# Designing a minibinder against UPF0102 protein BMS3Bbin14_01621

A phenylalanine sits in a loop near the C-terminus of our target, the bacterial UPF0102 protein BMS3Bbin14_01621, within a site that mixes hydrophobic and charged side chains. What should an 84-residue minibinder offer such a surface? Every structure and outcome here is a computational prediction, and none comes from an assay.

The target: MSFFPGKLQKEKARPTGPTGRAGEDAAAAFLLGRGYRIIARNYRRRFGEIDIVAEDGAVLVFVEVKARKTARFGNPFEAVDRRKQRQISRVALDYITRHKEENRPARFDVVAVELKEGAPPRVEMIKDAFEFCG

The starting binder: MTFEEKVRKHFEQLLKEDLEEAREEGIEVPLEEALDFAERLVEEVVANPKYRLMDEPSLIFQLGMLNFIEFTKFFPEVLREQRQ

Here is the predicted structure of the unmutated complex.
Amino acid sequence: MSFFPGKLQKEKARPTGPTGRAGEDAAAAFLLGRGYRIIARNYRRRFGEIDIVAEDGAVLVFVEVKARKTARFGNPFEAVDRRKQRQISRVALDYITRHKEENRPARFDVVAVELKEGAPPRVEMIKDAFEFCG
Amino acid sequence: MTFEEKVRKHFEQLLKEDLEEAREEGIEVPLEEALDFAERLVEEVVANPKYRLMDEPSLIFQLGMLNFIEFTKFFPEVLREQRQ
């Protein structure tokens, strides 16, 4: 249990586990409660995926969801490494191009979800968590 | 800082990252062409009023997206010319 004790699983190659689904559901509910409109979930391309595509007013928002059951360390947005940021950026560009949203304001948000059995999830959000990087 | 100065500073930062990434792939972009590229992007952004209407997070996203789209166009073209 050295630097990242919160990663009990193999490191999430697949988002289909109960923790990943519960985390995404909690994030979606949180965003709806904050007035976001959900456009799409699990927007998937061969080269990556965006967990949630949403709108915050006029702004198109691409959301990364981080779910865990263990104690957390540090700032949630520091857990999205540069390689992941580039992957998300390229998928976001694909979405923007396919839907003709090139002139629309956009950003990346991160939603961190802490799951505890028998308790409501704890949800934190960082708006504008990282910059577009292709 | 003026709007134009903010835009220019951001594109200069993006260009530095683009050149470093190109170098990691074994590709050398001539410095003068890279600077001309960045200046064209500044001019395009300054000339289009939509960018002035954006809040700063949205502007930064748009600048990054514009830079990536245009650099990938410029990048392959420069590579073909260098290999001829």
């Amino acid at each position: 249990m050295s630097f990242f004790p919160g990663k009990l699983q193999k490191e999430k190659a697949r988002p289909t586990g109960p923790t990943g689904r519960a985390g995404e559901d909690a994030a979606a509910a949180f965003l709806l409660g904050r007035g976001y409109r959900i456009i799409a979930r699990n927007y998937r391309r061969r080269f990556g995926e965006i967990d949630i595509v949403a709108e915050d007013g006029a702004v198109l928002v691409f959301v990364e969801v981080k779910a865990r059951k263990t104690a957390r360390f540090g700032n949630p947005f520091e857990a999205v490494d540069r390689r992941k940021q580039r992957q998300i950026s390229r998928v976001a560009l694909d979405y923007i191009t396919r839907h003709k949203e090139e002139n629309r304001p956009a950003r990346f948000d991160v939603v961190a979800v802490e799951l505890k059995e028998g308790a409501p999830p704890r949800v934190e959000m960082i708006k504008d968590a990282f910059e577009f990087c292709g | 800082m003026t709007f134009e100065e903010k835009v220019r500073k951001h594109f200069e930062q993006l260009l530095k990252e683009d050149l470093e990434e190109a170098r990691e792939e074994g590709i050398e972009v001539p410095l003068e062409e890279a600077l001309d590229f960045a200046e064209r992007l500044v001019e395009e952004v300054v000339a289009n009023p939509k960018y002035r209407l954006m809040d700063e997070p949205s502007l930064i996203f748009q600048l990054g997206m514009l830079n990536f789209i245009e650099f990938t166009k410029f990048f392959p073209e420069v590579l073909r010319e260098q290999r001829q």

Every mutation is in the binder, and each mutant is built on and compared with the incumbent, the best design so far.

1. Q62, on the binder's fourth helix, hydrogen-bonds to the backbone of target E102 and R104. Does Q62V gain affinity? No, predicted affinity falls sharply. The mutant has no reliable placement on the target, perhaps because valine's side chain cannot make those bonds.

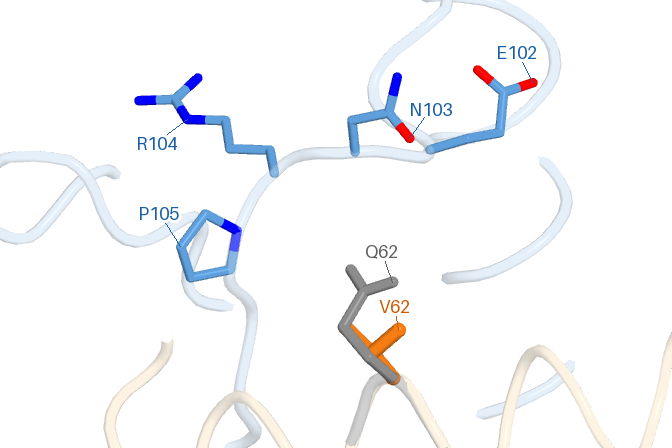
Q62V near target E102 and R104, with the old side chain gray, the new one orange and target residues blue. Dashes in these pictures mark polar contacts in a single prediction; the description keeps to bonds found in a majority of the models.

2. H10, on helix 1, grazes target E131, while F61, on helix 4, nestles among target F62, I96, A106, R107, F108 and F132. Do we keep or toss H10L with F61Y? Toss; modelled binding is much worse. No convincing complex forms. Tyrosine's hydroxyl may suit this largely hydrophobic pocket poorly, though either mutation could be responsible.

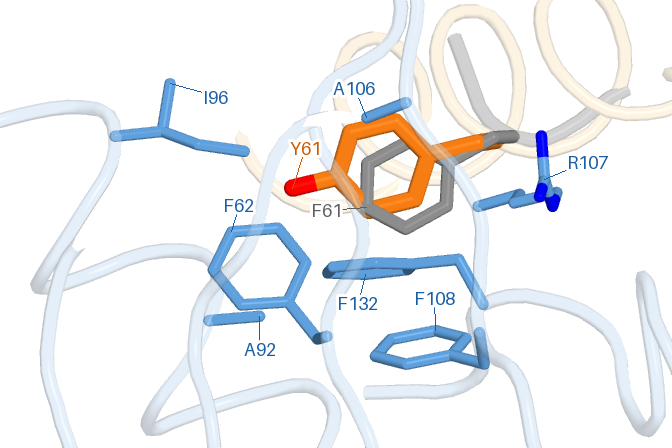
F61Y among target F62, I96, F108 and F132.

3. E21 (helix 1) forms a salt bridge with target R90, K50 (helix 3) hydrogen-bonds to target N103, and M65 (helix 4) lies against target L93, I96, E102 and F132. Are E21L, K50T and M65I bad news? Yes, predicted binding suffers badly. With the pose uncertain, we cannot tell whether lost charges or altered packing matter more.

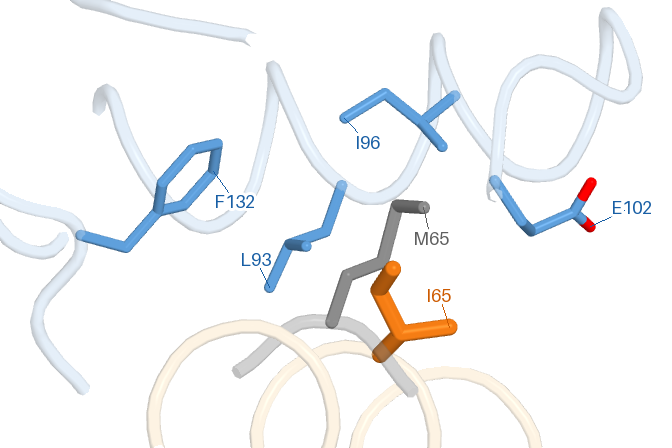
M65I beside target L93, I96 and F132.

4. Q62E keeps the shape of the glutamine that bonds to the target's backbone. Is binding impaired? Yes, severely, in the prediction, and no dependable pose emerges. Charged glutamate cannot donate hydrogen bonds as an amide can, and target E102 may repel it.

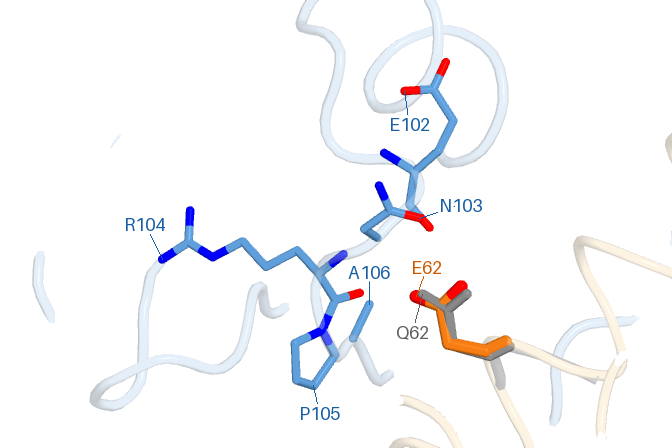
Q62E beside target E102 and R104.

5. G64, on helix 4, just brushes target F132. Is binding preserved, improved or reduced following G64V? Greatly reduced, by computation. The binder finds no clear seat, possibly because a branched side chain needs more room than this spot offers.

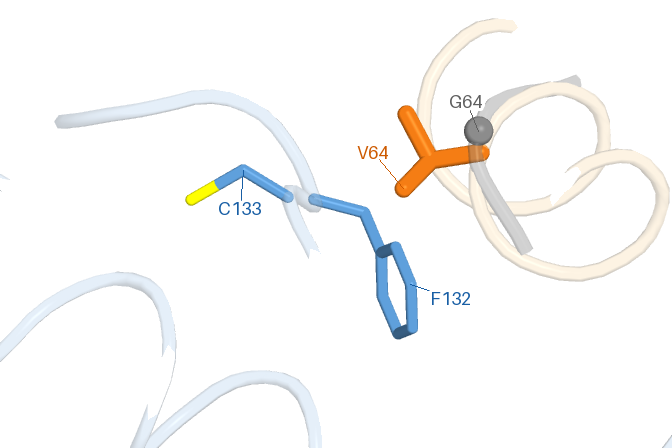
G64V beside target F132 and C133.

6. E17 (helix 1) pairs with target R82, S58 (helix 4) rests on target P105, and Q62 holds the target's backbone. Would E17G, S58N and Q62F help or hurt? They are predicted to hurt badly. The complex is left uncertain, and losing both a salt bridge and the amide's bonds is a plausible cause.

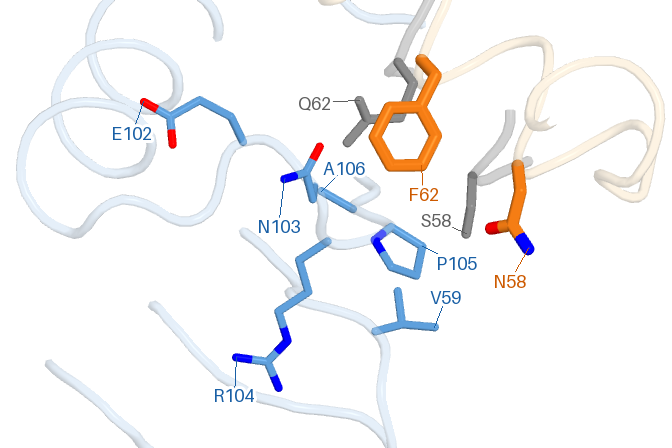
Q62F and S58N near target E102, R104 and P105.

7. On helix 4, P57 touches target D128 and I60 touches target E131. Do P57E and I60H gain affinity? No, expected affinity drops steeply. There is no trustworthy pose to inspect, but glutamate beside an aspartate suggests charge repulsion.

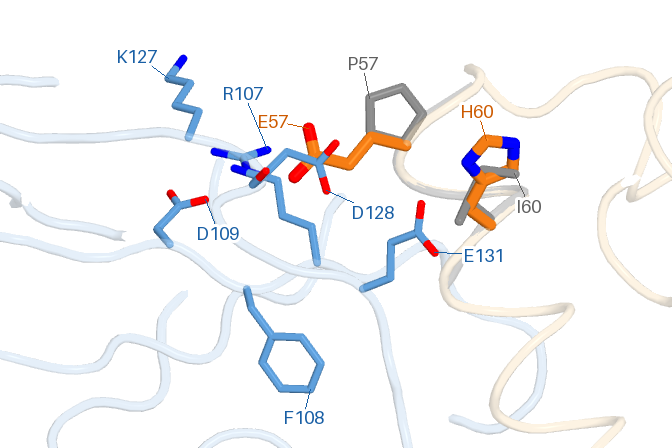
P57E and I60H near target D128 and E131.

8. P57K alone puts a positive charge where proline meets target D128. Keep or toss? Toss; computed binding worsens greatly, with no settled placement. Since mutants with either charge here fare poorly, proline's compact, rigid ring may be what counts.

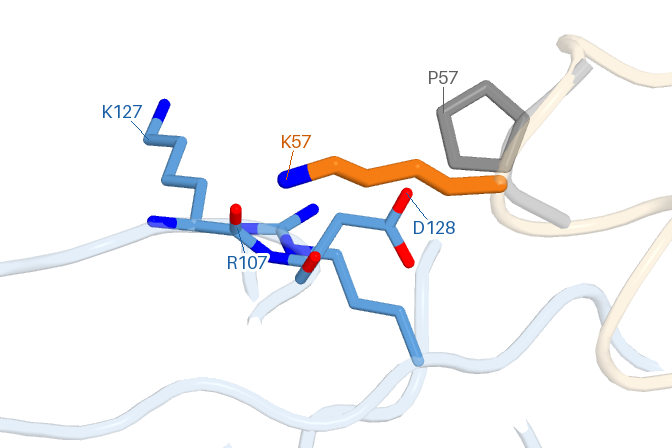
P57K near target R107, K127 and D128.

9. E17Y replaces the partner of target R82, and M65F replaces the methionine lying on target L93 and I96. Is that bad news? Yes, modelled binding suffers heavily. No credible arrangement appears; a rigid ring may fit less well than flexible methionine, or the salt bridge may be missed.

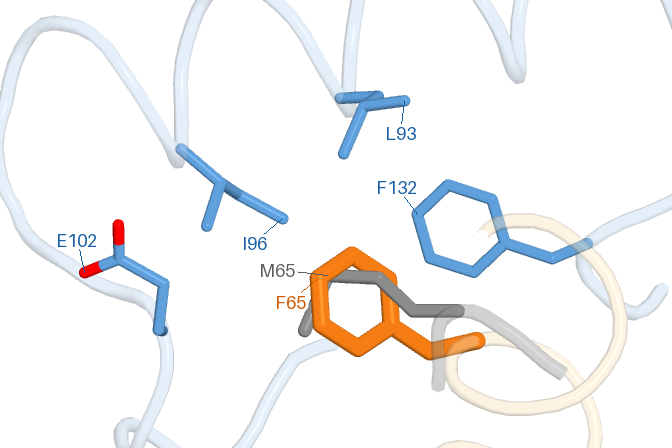
M65F beside target L93, I96 and F132.

10. I60 leans on target E131. Is binding impaired by I60R? Not at all; predicted binding is greatly enhanced, and this mutant becomes the incumbent. R60 still lies against target E131 and forms salt bridges with both it and D128, while binder S58 gains a hydrogen bond to the backbone of target A106. Arginine probably succeeds because its long stem preserves packing while its charge complements the acidic pair.

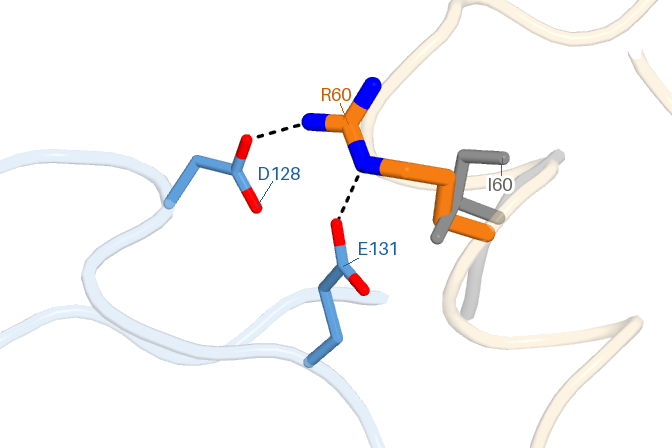
I60R with target D128 and E131.

11. H10 skims target E131, F61 fills the pocket, and M65 covers target L93, I96 and F132. Is binding preserved, improved or reduced following H10M, F61Y and M65L? Sharply reduced, the prediction says, and the pose becomes unreliable. Suspicion falls on tyrosine again, although it is never tested alone.

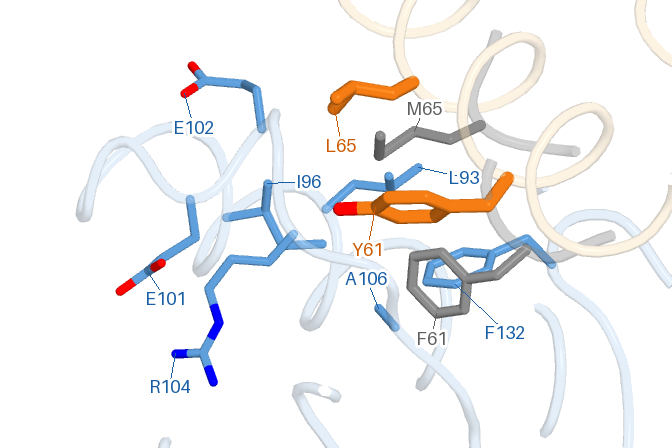
F61Y and M65L near target L93, I96 and F132.

12. Q62 bonds to the target's backbone, while M65 and its helix 4 neighbor I69 share target L93. Would Q62W, M65I and I69V help or hurt? Hurt, as modelled. W62 lies against target I96 and E102 and keeps the bond to R104 but not to E102. I65 loses target I96, V69 scarcely reaches target L93, and K50 loses its bond to target N103. Those losses apparently outweigh the tryptophan's packing.

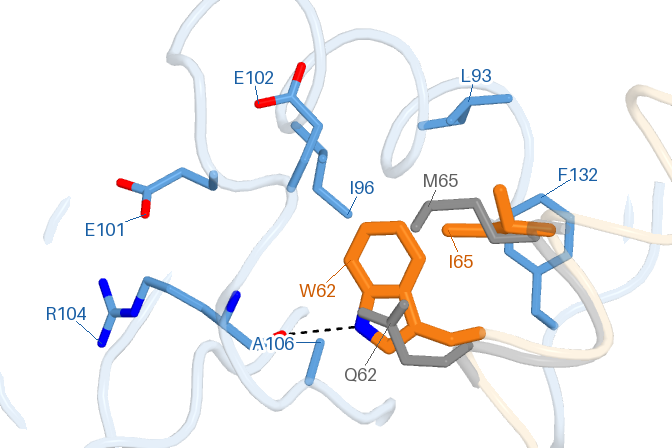
Q62W and M65I near target L93, I96, E102 and R104.

13. Q13 (helix 1) and F75 (helix 4) have no lasting target contact, whereas Q62 has its backbone bonds. Do Q13R, Q62N and F75V gain affinity? Yes, predicted affinity improves, and all three pass into the incumbent. R13 forms a salt bridge with target E131, V75 meets target F3, and the shorter N62 merely brushes the target. The pose shifts, bringing binder E25 onto target F4 and binder I27 onto target F3. The new contacts seem to more than repay the lost bonds, though no mutation can take sole credit.

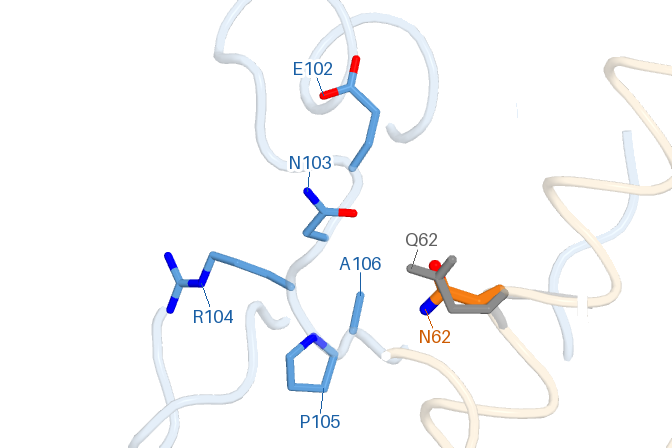
Q62N beside target E102, R104, P105 and A106.

14. R13 pairs with target E131, G64 grazes target F132, and F68, on helix 4, contacts target R90, L93, F132 and G134. Keep or toss R13G, G64A and F68W? Toss; computed binding is far worse. A64 settles against target F132 and W68 adds a hydrogen bond to the backbone of target G134, but G13 loses the bridge and I27 leaves target F3. The missing bridge, a helix loosened by glycine or crowding could each explain the drop.

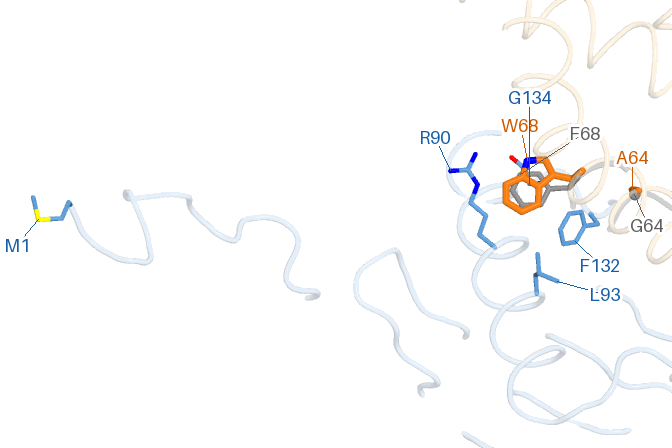
F68W and G64A near target L93, F132 and G134.

15. R13 engages target E131, K50 bonds to and rests on target N103, and F61 occupies the pocket. Are R13K, K50R and F61L bad news? Yes, expected binding suffers greatly, and no well-defined complex remains. Each mutation conserves charge or hydrophobicity, so side-chain shape probably matters.

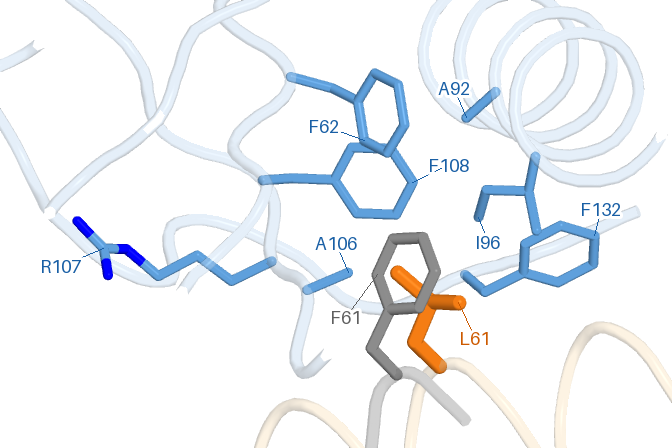
F61L among target F62, I96, F108 and F132.

16. N62 only skims the target around E102 and R104, and F71, on helix 4, touches target F3. Is binding impaired by N62Q with F71M? No, it is enhanced in the prediction, and both join the incumbent. Q62 regains its backbone hydrogen bonds, M71 stays on target F3, and binder D18, E21 and A22 close around that same ring. Glutamine's longer reach likely helps, and flexible methionine may accommodate the ring better.

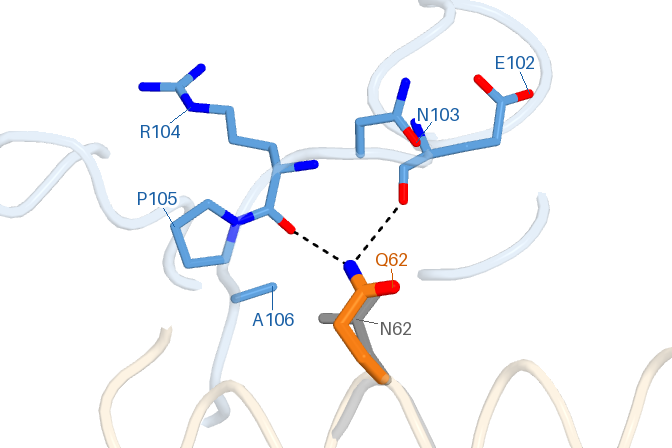
N62Q beside target E102 and R104.

17. H10 lightly touches target E131, with which R13 forms a salt bridge. Is binding preserved, improved or reduced following H10R and R13K? Reduced, as computed. R10 takes over the bridge while K13 hardly makes contact, suggesting that arginine serves this acid better from position 13.

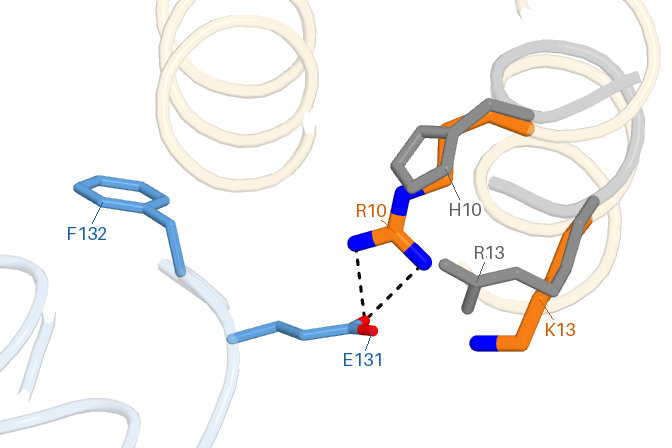
H10R and R13K near target E131 and F132.

18. E25, on helix 1, now hydrogen-bonds to the backbone of target F3. Would E25L help or hurt? Neither, really; predicted binding is about the same, and the incumbent stays. L25 makes no lasting contact, and binder E21 and A22 let go of target F3, so these particular contacts may be worth little.

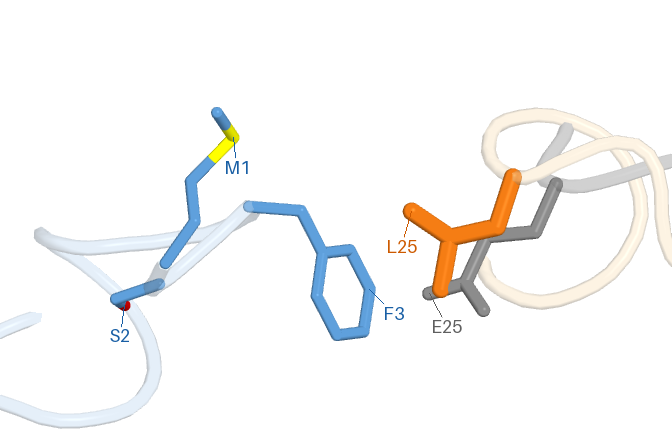
E25L near target M1, S2 and F3.

19. D18, on helix 1, rests against target F3, and F61 sits in its pocket. Do D18W and F61L gain affinity? No, modelled affinity falls a long way. W18 still touches target F3, but L61 loses target F62, I96 and F132, and K50 no longer nestles against target N103. An underfilled pocket is the likeliest reason, though the tryptophan may contribute.

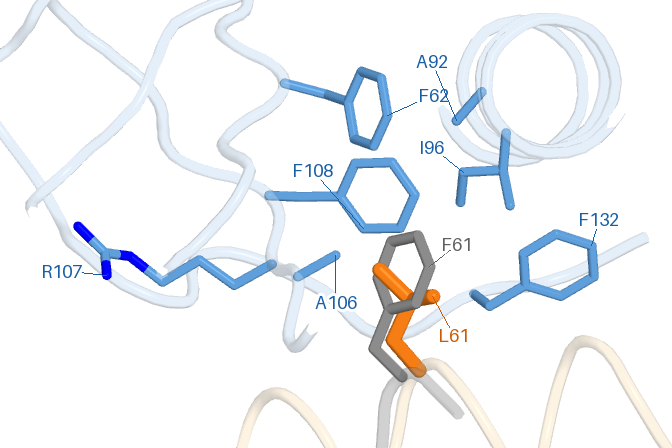
F61L with target F62, I96, A106, F108 and F132.

The best design overall is mutant 16, which carries Q13R, I60R, F71M and F75V and is predicted to bind far better than the start, with a confidently modelled interface.

Its sequence: MTFEEKVRKHFERLLKEDLEEAREEGIEVPLEEALDFAERLVEEVVANPKYRLMDEPSLRFQLGMLNFIEMTKFVPEVLREQRQ

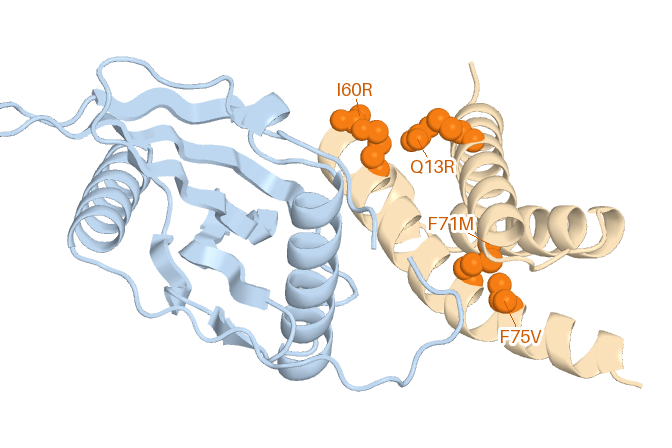
The final complex, with the target pale blue, the binder pale orange and side chains that differ from the start as orange spheres.

So what does this target want? The predictions favor an interface carried by the binder's fourth helix: phenylalanine at 61 in the hydrophobic pocket, with M65, F68 and I69 covering the patch around target L93. They favor arginine at 60 facing target D128 and E131, the one gain traced to a single mutation, and probably another arginine at 13. Glutamine at 62 appears best suited to the backbone of target E102 and R104, while M71 and V75 offer a nonpolar surface to target F3.

The predictions argue against a charge replacing binder P57, valine replacing G64, and valine or glutamate at 62. Less certainly, because those mutations always come with others, they discourage tyrosine or leucine at 61, replacing M65, and giving up R13.